# Shaping a helical minibinder for a DjlA domain

The starting design is a 70-residue minibinder that lays two helices against a co-chaperone DjlA N-terminal domain-containing protein from a Gammaproteobacteria bacterium.

Target sequence: MSPFSFLTKIFGGDTSLTGDEQVKLFEELMFLTLSRASRSDLDISSVEVELVQRILKESAGIDATEQEIRTAGQSELYEVAPLDKYVAKASKRLTVDQRRTLVTALYDVIGVDGKVTTTEAEFFDHIANAVHLRPVELMGAQIEQGHD

Starting design: NPELYAIIKYLAFWRAVLLRKRKKLRRKIRRRRRSGEELEELRAAERKAEEQIREVREVLAIAIAMYRAQ

A model of the two together, with the target as the first chain:
């Protein structure tokens, strides 16, 4: 059974998702995107894969092994179509909170050590645009946390 | 407020990425060896990057002001 069944389902057609399926779609997208981000620097190490593993757990409660992350980073899924097209199509079915979680988690993987290659910057830019999250939407809860 | 601080860091990073993108696009536009259609696409991408930079800067300023006020 494909580990990306819901991503494959929505990319192949406009299919309505149940609430449970929608959450699974978000988890698949998180897993695929962050795993791909570790590969995008082309120097994957156990430390970098361990960072992805930690961020997946912290940001989305996803338990993934290092091998699963390495395999997903090399997934044939994005050989069929660019990852940003999968992200764009999936993001139409995600909440603002889920989209915020995705982009902040991506930042945590790519930007943690303060050094960003041209490839990593381009990857981040492509994903951030595909998610369709405006900067003001990052502030959503902060803006609405006003005084009584 | 650790959540607000995380938002500030994210926005600062995104700003840096966008500034780098704008610089690259401006360089490509200056080379003048492109078709009219290709040049139009590059200019449209530059305008989008400029708009994104302005929005990120504005929200970042608000986030920093909120962070300092707490």
């Amino acid at each position: 059974m494909s580990p990306f069944s819901f991503l494959t389902k929505i990319f192949g057609g406009d299919t309505s998702l149940t609430g449970d399926e929608q959450v699974k779609l978000f988890e698949e997208l998180m897993f695929l995107t962050l795993s791909r981000a570790s590969r995008s620097d082309l120097d994957i190490s156990s430390v970098e894969v361990e960072l992805v593993q930690r961020i997946l757990k912290e940001s989305a409660g996803i338990d993934a092994t290092e091998q699963e992350i390495r395999t997903a980073g090399q997934s044939e899924l994005y050989e069929v179509a660019p990852l940003d097209k999968y992200v764009a199509k999936a993001s139409k079915r995600l909440t603002v909170d889920q989209r915020r979680t995705l982009v902040t988690a991506l930042y945590d993987v790519i930007g943690v050590d303060g050094k960003v290659t041209t490839t990593e910057a381009e990857f981040f830019d492509h994903i951030a645009n595909a998610v369709h999250l405006r900067p003001v939407e990052l502030m959503g809860a902060q803006i609405e946390q006003g005084h009584d | 407020n650790p959540e607000l601080y995380a938002i500030i860091k994210y926005l600062a990073f995104w700003r840096a990425v966008l500034l780098r993108k704008r610089k690259k696009l401006r360089r490509k536009i200056r080379r003048r060896r492109r078709s009219g259609e290709e040049l139009e696409e590059l200019r449209a991408a530059e305008r989008k990057a400029e708009e994104q930079i302005r929005e990120v800067r504005e929200v970042l300023a608000i986030a920093i002001a909120m962070y300092r006020a707490q």

The binder's first helix sets Tyr10, Phe13 and Trp14 on a hydrophobic surface that includes the target's Tyr107, Phe124 and Leu138. Further along, its Lys21 and Lys24 pair with target Asp125 and Glu122. The second helix covers target Pro135 and Met139. Throughout, residues numbered above 100 are the target's, and the rest are the binder's.

Every structure and binding outcome here is predicted, not measured. Each variant is built on the best design so far, called the working design.

## 1. E3N/K9W/K21H

Binder Glu3 hydrogen-bonds to target Gln142, Lys9 lies against Tyr107, and Lys21 forms a salt bridge with Asp125. Compared with the starting design, this variant ranks far lower for predicted binding.

No reliable bound arrangement emerges. Histidine is mostly uncharged, so losing the salt bridge may contribute, but the replacements cannot be judged separately.

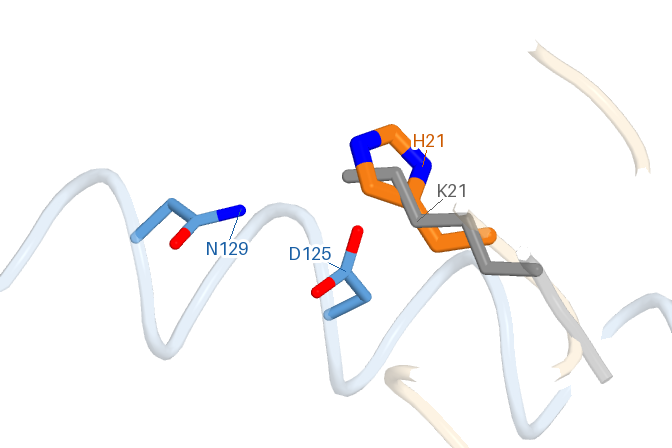
K21H near target Asp125 and Asn129, with the old side chain gray, the new one orange and target residues blue. Only one of the repeated predictions is pictured each time, with dashes for its possible hydrogen bonds; the text follows the consensus of the predictions, so the two can differ.

## 2. E3K/I7E/L18P

Glu3 bonds to target Gln142, Ile7 rests on Leu138, and Leu18 only grazes Asp125. Predicted binding under these replacements is severely impaired.

The binder cannot be placed with confidence. Plausible causes include a charge beside hydrophobic Leu138 and a proline that interrupts the first helix's backbone hydrogen bonds.

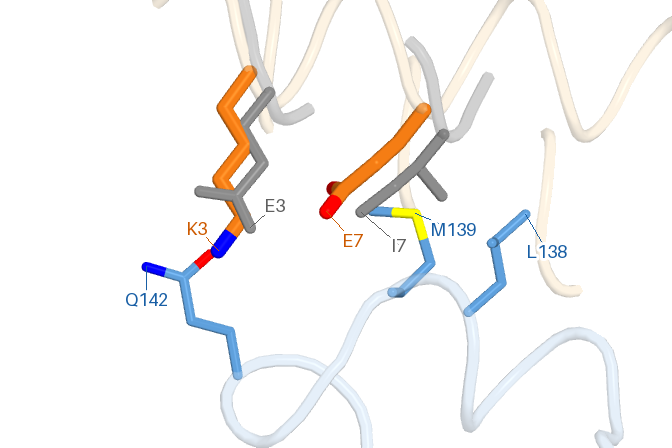
I7E and E3K with target Leu138, Met139 and Gln142.

## 3. I7V/L11F/F13Y

Ile7 and Leu11 share target Leu138, while Phe13 nestles among Tyr107, Val116 and Phe124. Given these replacements, the binder is expected to bind far worse.

The prediction again settles on no trustworthy complex. This surface may be sensitive to shape, leaving little room for a ring at position 11 or an added hydroxyl at 13.

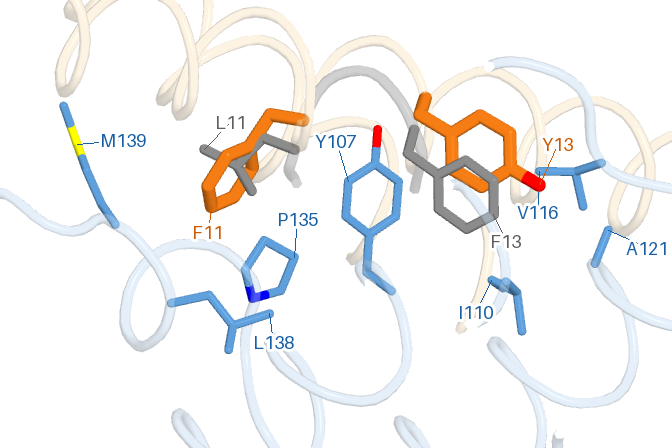
F13Y and L11F with target residues including Tyr107, Val116 and Leu138.

## 4. Y10V/L11R/W14F

Tyr10 spans target Val103, Thr104, Tyr107, Phe124 and Leu138. Leu11 also meets Leu138, and Trp14 covers Phe124, Ala128 and Pro135. The computed effect on binding is strongly detrimental.

The binder sits differently: Phe14 takes over Phe13's former partners, while Val10 and Arg11 hardly reach the target. Shrinking two aromatics while adding a charge probably removes too much of what holds the helix in register.

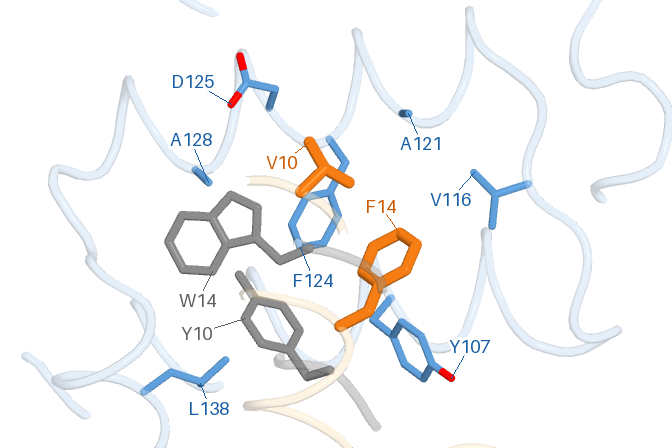
W14F and Y10V with target residues including Tyr107, Phe124 and Leu138.

## 5. A16K

Ala16, on the first helix, has no consistent contact with the target. Against the starting design, A16K ranks higher for predicted binding and becomes the working design.

Lys16 hydrogen-bonds to the backbone of Gly114 in a target loop. Phe13 also gains Ile110 and Gly111, and Trp14 bonds to Asp125. Lysine's reach likely supplies an anchor that alanine cannot, helping its neighbors settle.

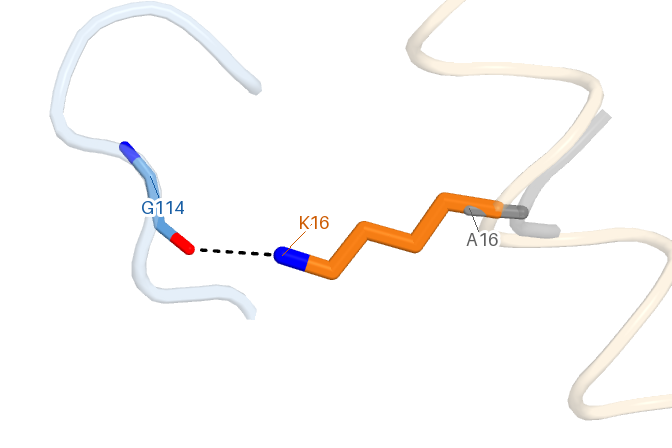
A16K beside target Gly114.

## 6. A63H

Ala63, on the second helix, sits against target Met139. Modelled binding under A63H is greatly weakened.

His63 scarcely contacts Met139. Although Trp14 gains partners, Asn1 and Glu3 lose their hydrogen bonds to Gln142, and Leu4 leaves Met139. The larger, more polar ring seems to disturb a close fit at this end of the binder.

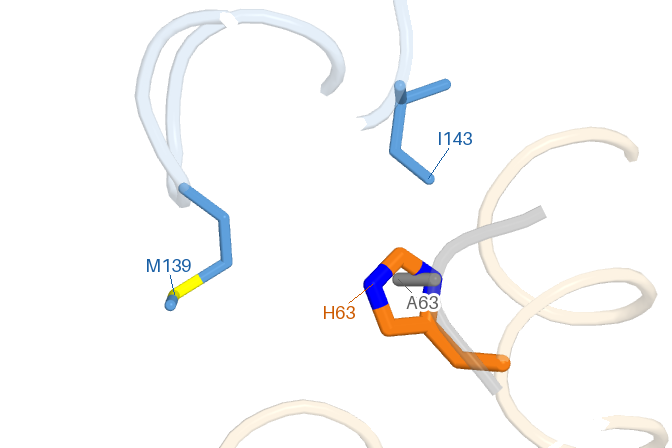
A63H with target Met139 and Ile143.

## 7. K24R/E55Q/Q70S

Lys24 pairs with target Glu122, Glu55 now only brushes Arg134 and Pro135, and terminal Gln70 has no steady partner. With these replacements, the binder is predicted to bind better, and all three carry forward.

Arg24 keeps the salt bridge and also lies along Glu122, while Gln55 settles on Pro135. Trp14 and Val17 gain contacts as Leu4, Ile7 and Lys9 lose some. Arginine's broader charged group may help, though no single replacement can be credited. Ser70 stays unengaged.

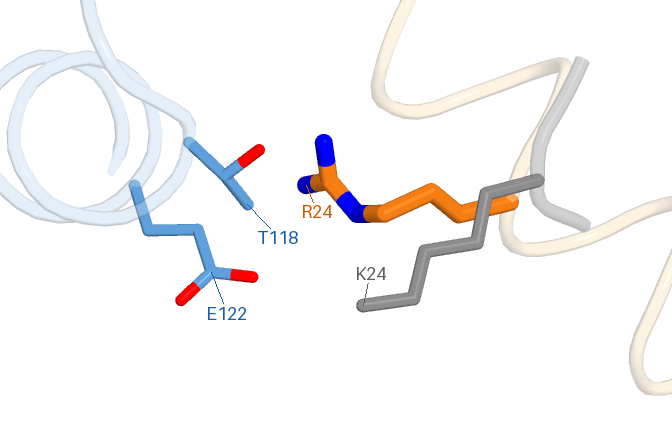
K24R with target Thr118 and Glu122.

## 8. E3W/F13Y/K21E

Glu3 now just skims target Gln142. Phe13 is surrounded by Tyr107, Ile110, Gly111, Val116 and Phe124, and Lys21 pairs with Asp125. The predicted effect on binding is highly unfavorable.

There is no dependable complex to inspect. Glu21 would likely repel Asp125, and tyrosine again brings a hydroxyl into a largely nonpolar pocket.

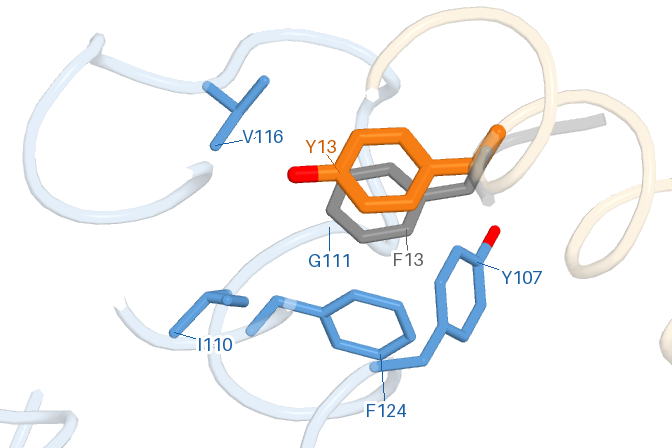
F13Y, overlaid on the working design's pose, with target Tyr107, Ile110, Gly111, Val116 and Phe124.

## 9. Y10V/R20M/E51R

Tyr10 now contacts target Thr104 and Tyr107, Arg20 hydrogen-bonds to the Val116 backbone, and Glu51 has no lasting target contact. Set against the working design, this variant ranks higher for computed binding, and all three replacements are kept.

Val10 touches Tyr107 and Leu138, Met20 lies across Val116 and Ala121, and Arg51 finds no steady partner. Ile7 regains Leu138, Lys9 regains Tyr107, and Lys16 adds Val116. Better hydrophobic fit along the helix is a reasonable explanation. Y10V also appears in variant 4, so that loss probably reflects its different neighbors there.

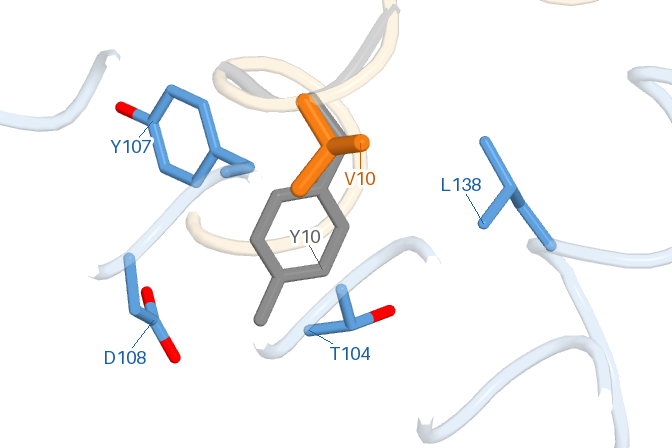
Y10V with target Thr104, Tyr107, Asp108 and Leu138.

## 10. E3L/F13T/A63L

Glu3 hydrogen-bonds to target Gln142, Phe13 fills the pocket between Tyr107 and Phe124, and Ala63 meets Met139. Predicted binding under these replacements is sharply reduced.

Thr13 retains only Tyr107, and the Leu3 side chain cannot hydrogen-bond. Leu63 still reaches Met139, but Ile7 loses it. Leaving the aromatic pocket mostly empty is a likely cost.

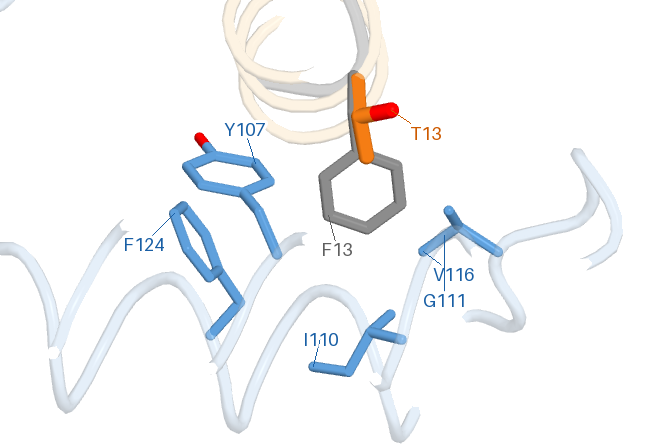
F13T with target Tyr107, Ile110, Gly111, Val116 and Phe124.

## 11. V17W/Q52S/A63W

Val17 sits on target Ala121, Phe124 and Asp125, Gln52 hydrogen-bonds to Asn129, and Ala63 touches Met139. Given these replacements, the binder is expected to bind much less well.

Trp17 reaches Thr118 and Glu122 but leaves Phe124, Ser52 loses the hydrogen bond, and Trp63 adds Gln142. Meanwhile, Leu4, Ile7 and Lys9 shed contacts. The bulky rings may make their own contacts at the price of propping the binder away elsewhere.

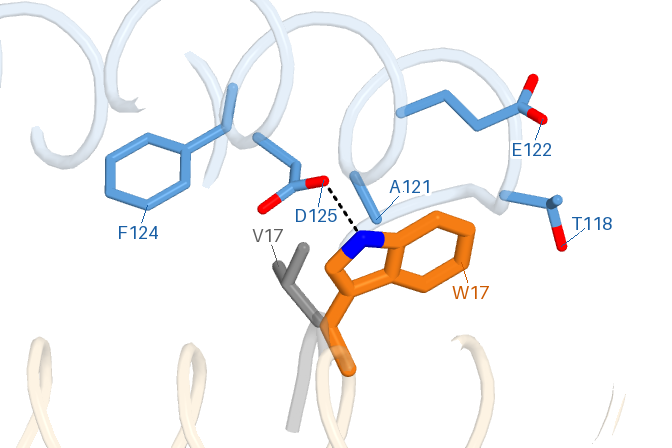
V17W with target Thr118, Ala121, Glu122, Phe124 and Asp125.

## 12. V10Y/M20R/R24K

This variant restores three starting residues. Val10 touches target Tyr107 and Leu138, Met20 covers Val116 and Ala121, and Arg24 pairs with Glu122. The modelled effect on binding is very detrimental.

Tyr10 adds Thr104, Arg20 recovers its backbone bond to Val116, and Lys24 keeps the salt bridge. However, the contacts that Ile7, Lys9 and Lys16 gain in variant 9 disappear. Val10, Met20 and Arg24, as a group, appear to seat the helix better.

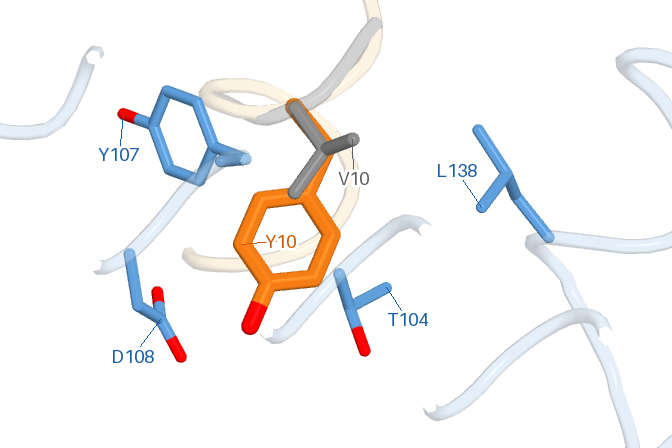
V10Y with target Thr104, Tyr107, Asp108 and Leu138.

## 13. L4R

Leu4, near the start of the first helix, leans on target Gln142. Compared with the working design, L4R ranks about equally for predicted binding, and Leu4 stays.

Arg4 keeps the contact, while Ile7 trades Leu138 for Gln142. With a polar partner at the interface's edge, this position can probably leave a charge in water.

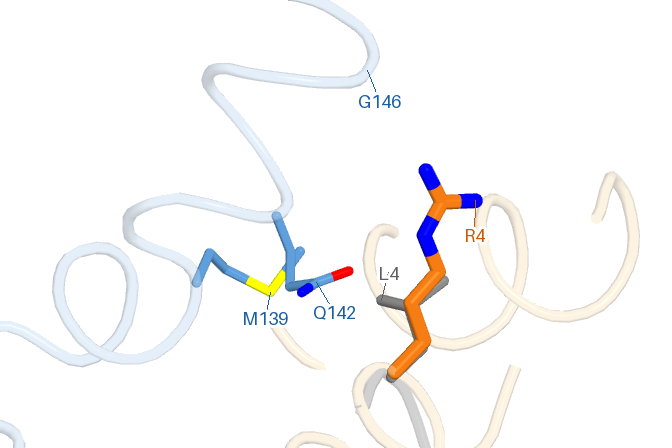
L4R with target Met139, Gln142 and Gly146.

## 14. V10F/K16V/V59E

Val10 meets target Tyr107 and Leu138, Lys16 holds Gly114 and Val116, and Val59 rests on Pro135, Val136 and Met139. Computed binding under these replacements is heavily impaired.

Phe10 spreads over more of the target, but Val16 loses the loop hydrogen bond. Glu59 keeps valine's partners, putting a charge against nonpolar side chains. Either cost could outweigh anything the ring adds.

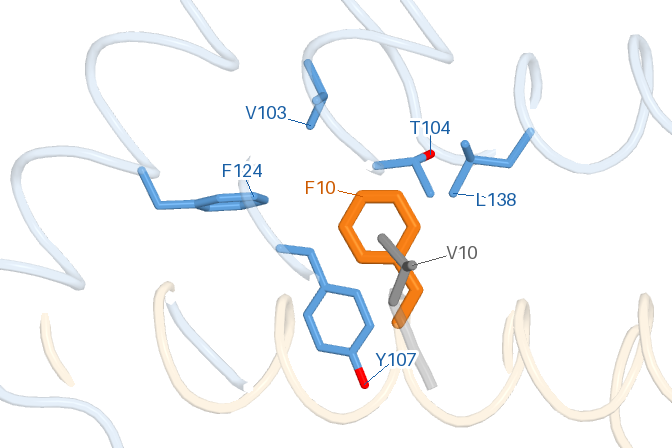
V10F with target Val103, Thr104, Tyr107, Phe124 and Leu138.

## 15. E3Y/L11D/V59M

Glu3 bonds to target Gln142, Leu11 lies on Leu138, and Val59 covers Pro135, Val136 and Met139. With these replacements, the binder is predicted to bind far worse.

Its placement is too uncertain to read contacts from. Asp11 is a natural suspect, since aspartate is costly to bury against leucine and forms helices poorly.

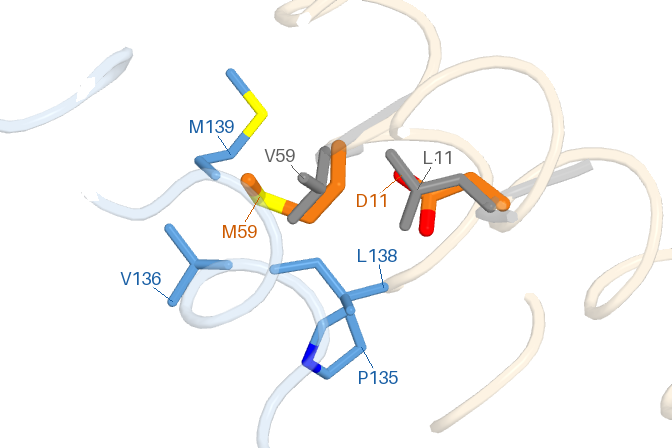
V59M and L11D, overlaid on the working design's pose, with target Pro135, Val136, Leu138 and Met139.

## 16. V10N/Q52Y/A63F

Val10 contacts target Tyr107 and Leu138, Gln52 bonds to Asn129, and Ala63 sits on Met139. The expected effect on binding is strongly unfavorable.

Asn10 keeps only Tyr107, Tyr52 exchanges the hydrogen bond for contact with Arg134 and Pro135, and Phe63 adds Ile143. Despite gains at Trp14 and Gln55, Ile7 loses Leu138 and Met139. Polarity at 10 and bulk at 63 may together loosen the first helix.

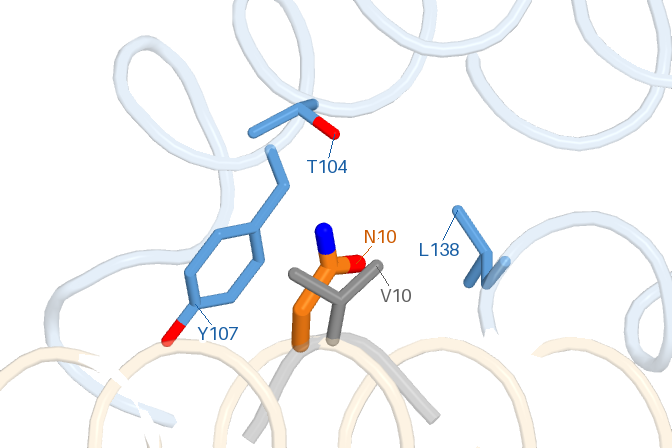
V10N with target Thr104, Tyr107 and Leu138.

## What this target wants

The best design overall is variant 9, which carries Y10V/A16K/R20M/K24R/E51R/E55Q/Q70S. It ranks far above the start for predicted binding, and its interface is modelled with confidence.

Final design: NPELYAIIKVLAFWRKVLLMKRKRLRRKIRRRRRSGEELEELRAAERKAERQIRQVREVLAIAIAMYRAS

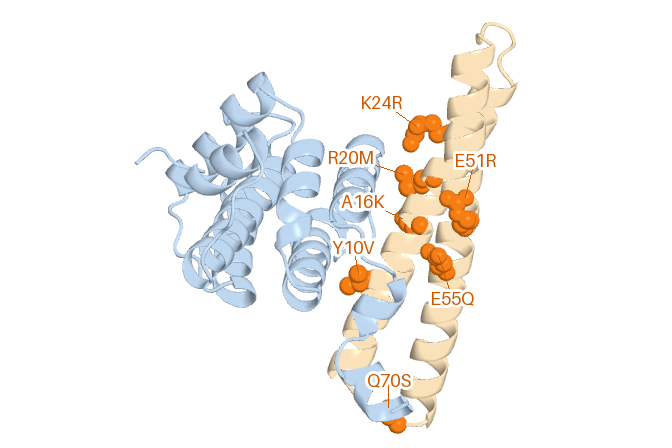
The final complex, with the target pale blue, the binder pale orange and side chains that differ from the start as orange spheres.

The predictions favor a hydrophobic stripe on the binder's first helix. Phe13 and Trp14 form its center around target Phe124. Ile7, Val10 and Leu11 cover target Leu138, while Val17 and Met20 extend the stripe over Ala121.

Around that stripe, they favor long polar side chains: Lys16 for the target's Gly114 backbone, positive residues at 21 and 24 for Asp125 and Glu122, and Glu3 and Gln52 for hydrogen bonds to Gln142 and Asn129. Only the benefit of Lys16 is isolated by a single replacement. On the second helix, they favor compact nonpolar residues, with Val56, Val59 and Ala63 lining the target's Pro135 to Met139 stretch.

The predictions disfavor enlarging Ala63, replacing Phe13 with tyrosine or threonine, removing the positive charge at 21, and placing charges at 7, 11 or 59, although position 4 tolerates arginine. Apart from A63H, these cautions rest on combined replacements. Overall, the favored side chains are those that fit while leaving their neighbors seated, even when a larger one would touch more of the target.